# Shaping a Nanobody Against an Orf172 Domain Protein

The target was a bacteriophage T5 Orf172 DNA-binding domain-containing protein from Pricia sp.: MVYYLYIINCVGTDYYKIGVSDRPKSRVVTLQTGCPYCLELVKKYAFKTKLEAYAAEAVTHRVLNDHLVHGEWFKLKYFKLIRWEHITKGNRQQKEYAYRARLLSQQ

The starting binder was a 118-residue nanobody: QVQLVETGGGLVQAGGSLRLSCATSGFISNSKIGGWYRQAPGKERELVASIILEVYAFYADSVKGRFTISRDNAKNTISLEMNSLKPDDTAVYYCNIESVVDPDDNNWGQGTQVTVSS

A model of the two together, with the target as the first chain:
């Protein structure tokens, strides 16, 4: 089963949701029911395992923490210039370590 | 604007070790990539290693297994431990901090010379 780190935009705004799903297109549809703005899936990155996808999410959320609005929503003025491949496809082993450390800190 | 000062360069025999340190004048936020680049005479500046969040390191193929980048946000430092040095590692080494979210937020040190003799 393939898991995706996805990025959804509120069209016409600088607001982006960054999350994990095995069906990101279906996730857009679900989220749309509660959102007055048109939502668009603008990026997805495939991972072989759920652990890898959540690790990539955790790294991405931590890197972008200063731009957090609420939950998993971020205000990203320079979205197209962000080095997404560098953030999402770094060393797998170190990403898994950061994810596990985050889980332990939430206990 | 962040100020960067490199230390730890010098002359070393092949097979030897050096540790480079980069002191920063300000906090290194989560959205910053810390890095070490090098430039040998007549060559273009190349990435040696970079690090995000104190744990996610990337290395050029030519230095994998010999060099270790680290980042200590509490001390505002980025370090490069260089082992098993080769004459081909001779270059000026530059510290860099750049933002993943702001293209105008990119800062360089003045560089430190590393010379590896046979």
């Amino acid at each position: 089963m393939v898991y995706y780190l996805y990025i959804i935009n509120c069209v016409g705004t600088d607001y982006y949701k960054i999350g994990v799903s095995d069906r990101p297109k279906s996730r857009v549809v679900t989220l749309q029911t509660g959102c007055p703005y048109c939502l668009e899936l603008v990026k997805k990155y495939a991972f072989k395992t759920k652990l890898e996808a959540y690790a990539a999410e955790a790294v991405t959320h931590r890197v972008l923490n200063d731009h957090l609005v609420h939950g998993e929503w971020f205000k990203l003025k320079y979205f197209k210039l962000i080095r997404w491949e560098h953030i999402t496809k770094g060393n797998r082993q170190q990403k898994e370590y950061a994810y596990r450390a985050r889980l332990l800190s939430q206990q | 604007q962040v100020q960067l000062v490199e230390t730890g360069g010098g002359l070393v025999q092949a097979g030897g070790s050096l540790r480079l340190s980069c002191a920063t004048s300000g906090f290194i936020s989560n959205s910053k990539i810390g890095g070490w680049y090098r430039q040998a005479p007549g060559k273009e500046r190349e990435l040696v290693a970079s690090i995000i969040l104190e744990v996610y390191a990337f290395y050029a193929d030519s230095v994998k297994g010999r060099f270790t980048i680290s980042r200590d946000n509490a001390k505002n430092t980025i370090s490069l431990e260089m082992n098993s040095l080769k004459p081909d590692d001779t270059a000026v080494y530059y510290c860099n901090i750049e933002s993943v979210v702001d293209p105008d937020d990119n800062n360089w040190g003045q560089g430190t010379q590393v010379t590896v003799s046979s």

In the starting model, binder loops CDR1 and CDR2 met a target helix bearing Val59, Arg62 and Val63, while CDR3 reached target Tyr78, Leu81, Ile82, Arg83 and Ile87. Numbering is sequential along each chain, without an antibody scheme. All structures and binding effects were computed and would need experimental confirmation.

Each variant was built on and compared with the template, the best design up to that point. Mutations always refer to the binder.

## Binder positions in CDR2 and CDR3

With Tyr56→Leu and Val100→Leu, the binder was predicted to bind far better. Leu56 kept the tyrosine's contact with target Val59 and added Gln94 and Lys95. Leu100 retained target Val63 and Ile87, reached His86 and formed a backbone-to-backbone hydrogen bond with Arg83. Leucine's flexible, nonpolar side chain probably fitted both sites more closely, although their contributions could not be separated. This variant became the template.

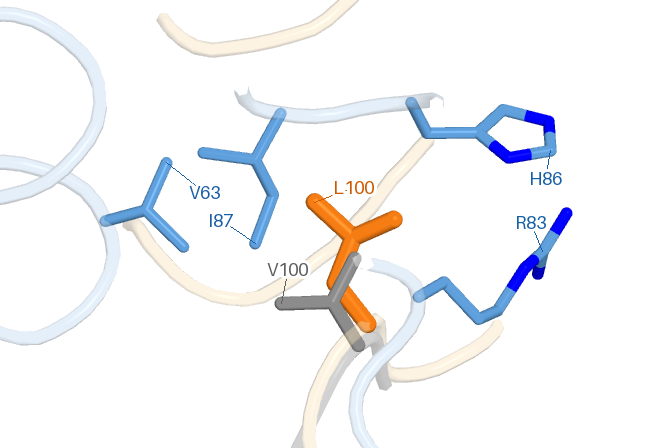
Val100→Leu is shown beside target Val63, Arg83, His86 and Ile87, with the old side chain gray, the new one orange and target residues blue. The close-ups each come from a single predicted structure, whose polar contacts are dashed; only those that persist from model to model count as bonds in the text.

For Ala57→Asn and Glu98→Asp, the predicted outcome was a loss of affinity. Asn57 hydrogen-bonded to target Gln93, replacing alanine's backbone bond to Gln94, and the shorter Asp98 preserved the salt bridge with target Arg83. However, binder Leu53, Val55 and Leu56 lost target Val59, Leu103 and Lys95, respectively. The template was retained.

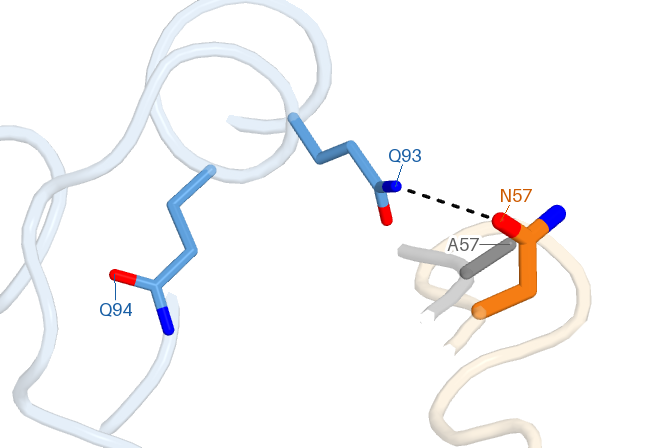
Ala57→Asn is shown with target Gln93 and Gln94.

## CDR2 and the target's Val59–Val63 helix

The variant carrying Asn30→Thr, Leu53→Gly, Leu56→Met and Ala57→Phe was expected to bind far less avidly than the template. It could not be placed reliably on the target. Binder Asn30 had hydrogen-bonded to the backbone of target Arg62, and Leu53 had covered target Val59, Arg62 and Val63. Glycine, lacking a side chain, could not supply that cover, which was one plausible cause.

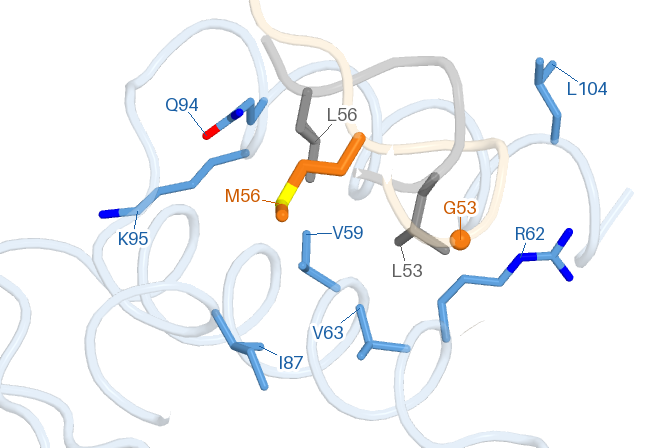
Leu56→Met and Leu53→Gly are shown with target residues including Val59, Arg62, Val63 and Gln94.

Grafting Ile52→Glu, Leu53→Phe, Glu98→Asp and Pro103→Ile onto the template greatly loosened its predicted grip. Glu52 gained a hydrogen bond to target His86, but Phe53 lost target Arg62, and Ile103 lacked proline's contact with target Tyr78. The binder shifted, giving up the hydrogen bonds from its Asn30 and Ala57. The new polar contact apparently could not offset these losses.

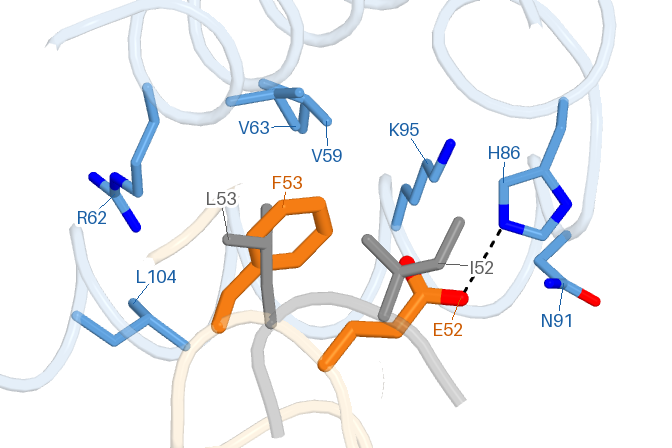
Leu53→Phe and Ile52→Glu are shown with target residues including Val59, Arg62, Val63 and His86.

With Glu54→Thr, Leu56→Tyr and Leu100→Val, computed binding went down sharply. Neither residue at binder position 54 touched the target consistently. The other mutations restored the starting residues, so Tyr56 contacted only target Val59, while Val100 lost target His86 and the backbone bond to Arg83. This reversal supported the value of the leucines as a pair.

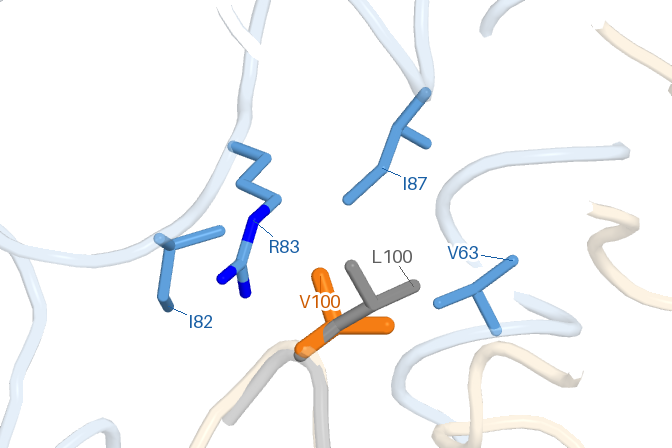
Leu100→Val is shown with target Val63, Ile82, Arg83 and Ile87, the old binder laid onto the new pose.

Given Val55→Ala and Glu98→Asp, the binder ended up binding worse in the prediction. Ala55 rested against target Tyr97, whereas valine had met target Leu103. The salt bridge survived, but binder Leu53 and Leu56 again lost target Val59 and Lys95. Both losses had accompanied Asp98 before, so the alanine was not necessarily responsible.

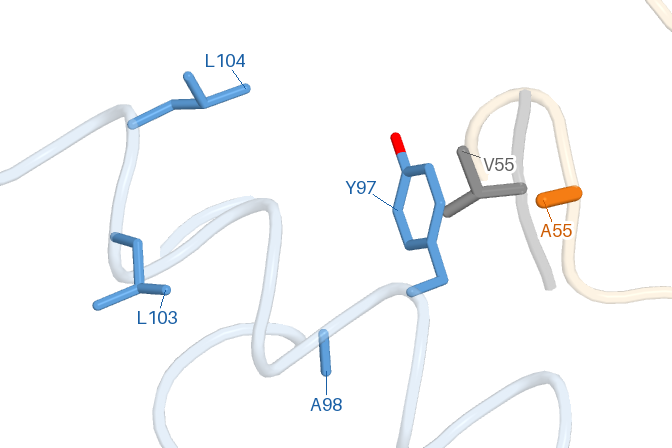
Val55→Ala is shown with target Tyr97, Ala98, Leu103 and Leu104.

For Leu53→Tyr and Asp102→Val, the prediction was a large loss of affinity. Tyr53 kept target Arg62 but lost Val59 and Val63, while binder position 102 only grazed target Tyr78 with either residue. A broad, rigid ring may have fitted the helix less well than leucine.

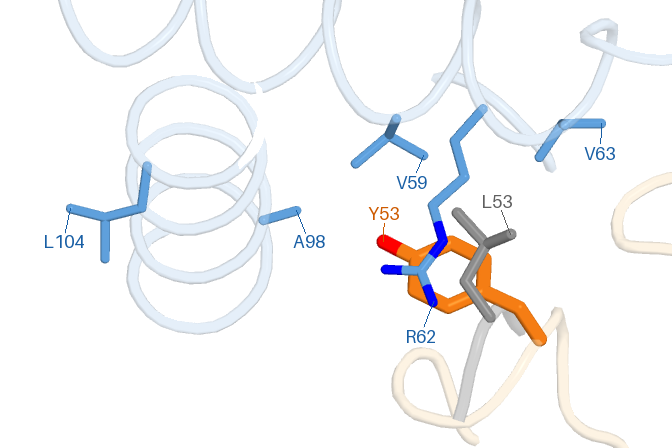
Leu53→Tyr is shown with target residues including Val59, Arg62 and Val63.

The Leu53→Lys, Val55→Leu and Leu100→Tyr variant was likely to bind far less avidly than the template. No dependable binding arrangement emerged. Lysine would have brought positive charge near target Arg62, and tyrosine might have crowded the space between target Val63, His86 and Ile87. Neither explanation was tested alone, and the template stayed unchanged.

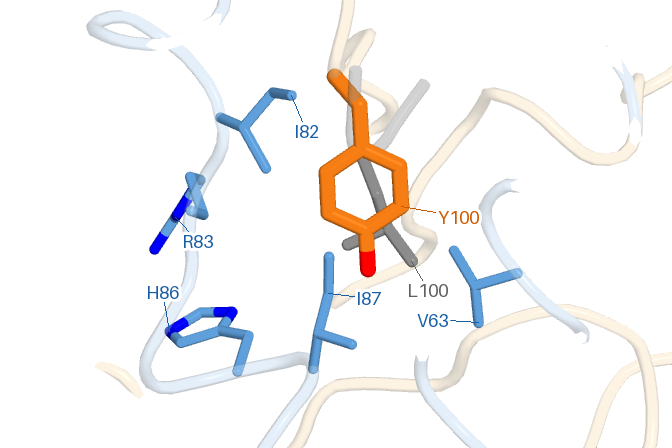
Leu100→Tyr is shown with target Val63, Ile82, Arg83, His86 and Ile87.

## Around target Gln93 and Arg83

Introducing Gly34→Ser, Ile52→Leu, Ala57→Asn and Glu98→Asp improved the template's predicted grip. Leu52 settled against target Val63, which isoleucine had only brushed. Asn57 made a backbone hydrogen bond to target Gln93, Asp98 held Arg83, and binder Leu53 exchanged target Val59 for Tyr97.

Because Asn57 and Asp98 had fared worse by themselves, adding Ser34 and Leu52 made the difference. Leu52 offered the visible explanation, though Ser34, without lasting target contact, could have acted indirectly. All four mutations entered the template.

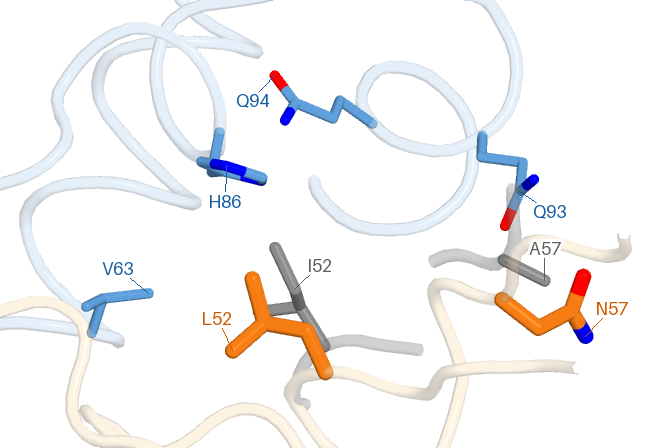
Ile52→Leu and Ala57→Asn are shown with target Val63, His86, Gln93 and Gln94.

With Ser31→Met, Val55→Phe, Leu56→Ser and Asp102→Met, predicted binding fell steeply. The position of the binder became uncertain. Its Leu56 had spanned target Val59, Gln93 and Gln94, a surface probably too wide for small, polar serine. Phe55 also added bulk where valine had met target Tyr97.

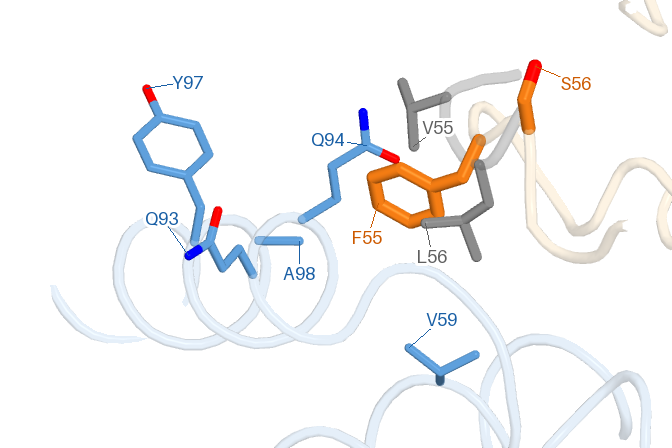
Leu56→Ser and Val55→Phe are shown with target Val59, Gln93, Gln94, Tyr97 and Ala98.

After Asp98→Ile and Leu100→Asn, the binder was expected to bind far worse. Its placement was again unresolved. Isoleucine could not form a salt bridge with target Arg83, and asparagine put a polar amide where leucine had lain against target His86 and Ile87. Either change could have undermined CDR3.

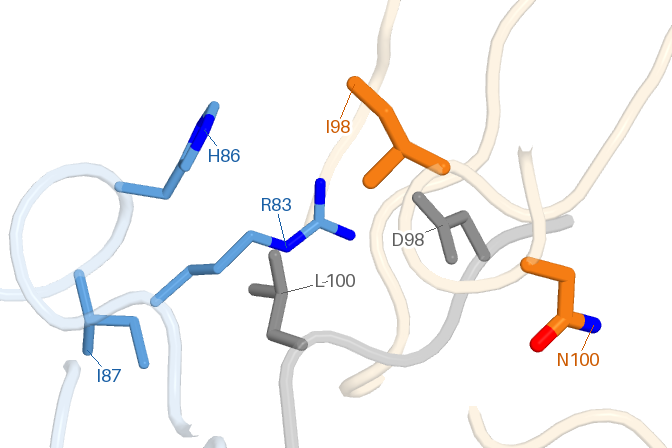
Leu100→Asn and Asp98→Ile are shown with target Arg83, His86 and Ile87, the variant laid onto the earlier design's pose.

For Leu100→Arg and Pro103→Leu, the computed outcome was a large loss of affinity. No convincing complex was obtained. Arg100 might have been repelled by target Arg83, while replacing proline removed a backbone-constraining ring that had rested on target Tyr78 and Leu81. The template was kept.

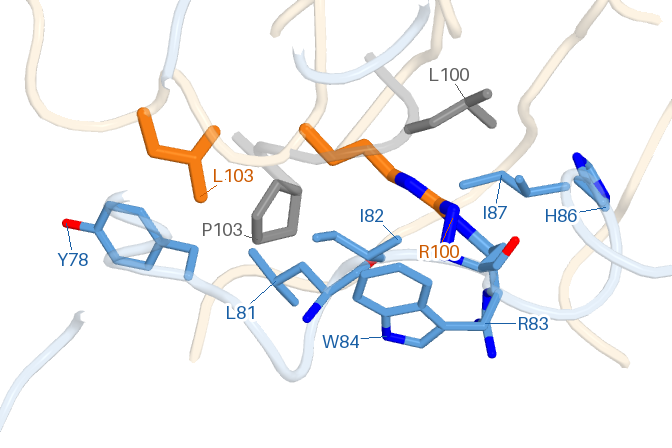
Leu100→Arg and Pro103→Leu are shown with target residues including Tyr78, Leu81, Arg83, His86 and Ile87.

## Near target Tyr97 and His67

The Lys32→Tyr, Val55→Ala and Phe58→Asn variant was expected to bind more avidly than the template. Tyr32, like the lysine, made no persistent target contact. Ala55 touched target Tyr97 more lightly than valine had, and Asn58 newly grazed target Lys89. Elsewhere, binder Ile33 gained target His86 and binder Val101 gained target His67. The mutated residues' own contacts did not explain the result, which may have reflected a subtle reseating of the loops. This variant became the template.

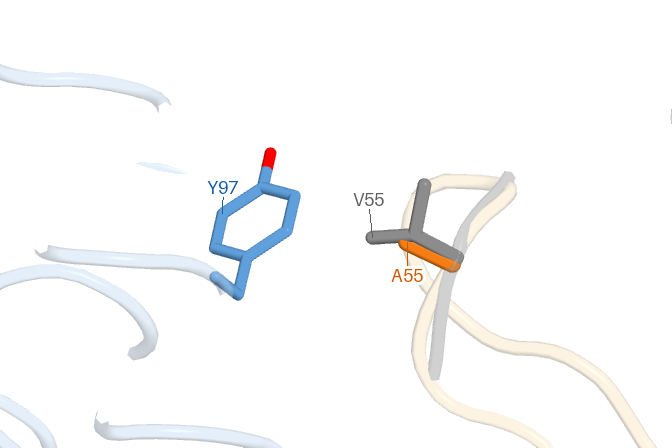
Val55→Ala is shown with target Tyr97.

Adding Asn30→Ser, Asn58→Asp and Val101→Glu loosened the template's predicted grip. Ser30 hydrogen-bonded to the backbone of target Arg62 and Val63, while Asp58 lost the faint contact with target Lys89. Glu101 hydrogen-bonded to target His67 and touched Leu64, but left Ile82. Binder Asp102 and Pro103 both lost target Tyr78, so the added hydrogen bonds seemed to come at the expense of packing.

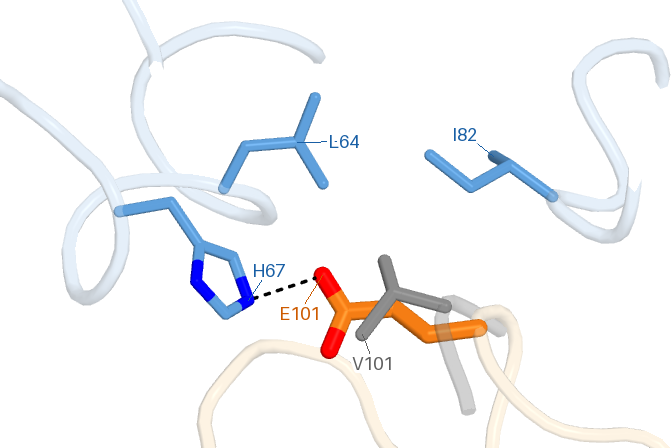
Val101→Glu is shown with target Leu64, His67 and Ile82.

With Leu53→Ile and Val101→Ile, modelled binding went down. Ile53 lost target Val63, and Ile101 traded target His67 for Leu64. Binder Leu56 lost target Tyr97, and CDR3 again lost target Tyr78. Both longer replacements for Val101 had thus coincided with that last loss, suggesting that extra length displaced the loop.

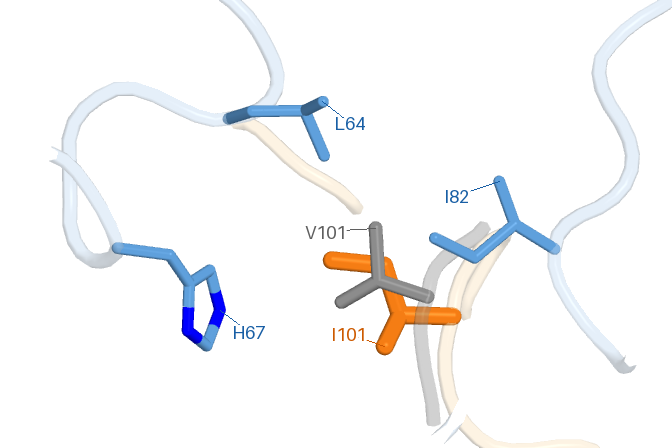
Val101→Ile is shown with target Leu64, His67 and Ile82.

With Leu53→Glu and Ser99→Thr, the binder was predicted to bind far worse. It had no well-defined position on the target. Binder Ser99 had only skimmed target Arg83, whereas Leu53 had nestled among target Arg62, Val63 and Tyr97. Burying a carboxylate there probably cost more than attraction to the arginine could repay. The template stood.

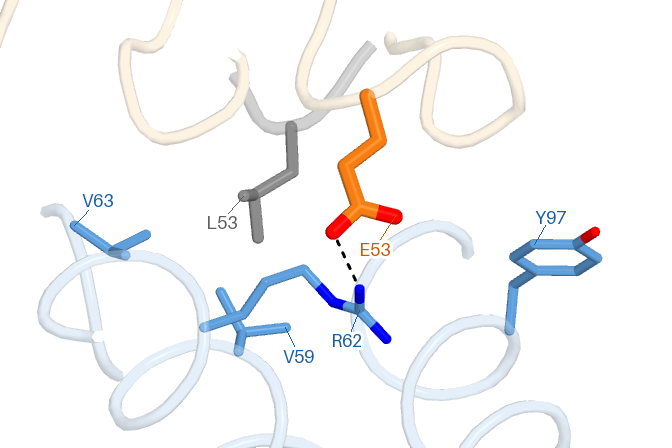
Leu53→Glu is shown with target Val59, Arg62, Val63 and Tyr97.

## The assembled interface

The best design overall carried Tyr32, Ser34, Leu52, Ala55, Leu56, Asn57, Asn58, Asp98 and Leu100. Its interface was modelled with confidence, and it was predicted to bind far better than the starting nanobody.

Its sequence was: QVQLVETGGGLVQAGGSLRLSCATSGFISNSYISGWYRQAPGKERELVASILLEALNNYADSVKGRFTISRDNAKNTISLEMNSLKPDDTAVYYCNIDSLVDPDDNNWGQGTQVTVSS

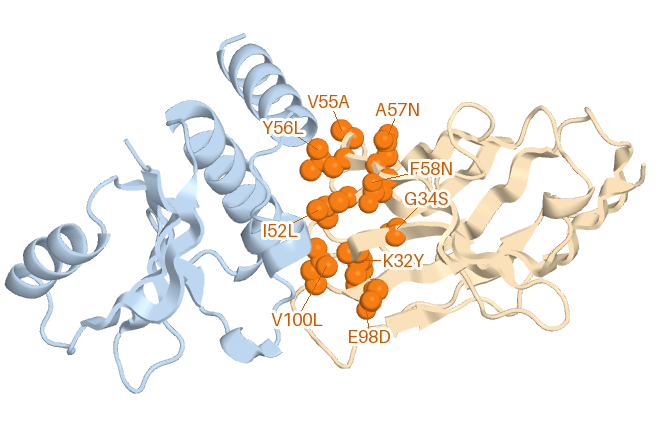
The whole final complex is shown with the target pale blue, the binder pale orange and side chains that differ from the start as orange spheres.

## What this target wants from a binder

The predictions favored a core of leucines at binder positions 52, 53, 56 and 100. The first three covered the target's helical surface from Val59 and Val63 to Gln93 and Tyr97, while Leu100 lay against target Arg83, His86 and Ile87. Compact Val101 and Pro103 extended the packing to target His67, Ile82, Tyr78 and Leu81.

Around this core, they favored an acidic residue at binder position 98 facing target Arg83, with hydrogen bonds from binder Ser29, Asn30 and Asn57 to target Asp66, Arg62 and Gln93, respectively.

They disfavored charged, polar or aromatic replacements for the leucines, even isoleucine at position 53, longer side chains at 101, and loss of Pro103 or the acid at 98. Because mutations always came in groups, these preferences remained inferences. Overall, the models favored closely fitting aliphatic side chains over extra hydrogen bonds gained at the cost of packing.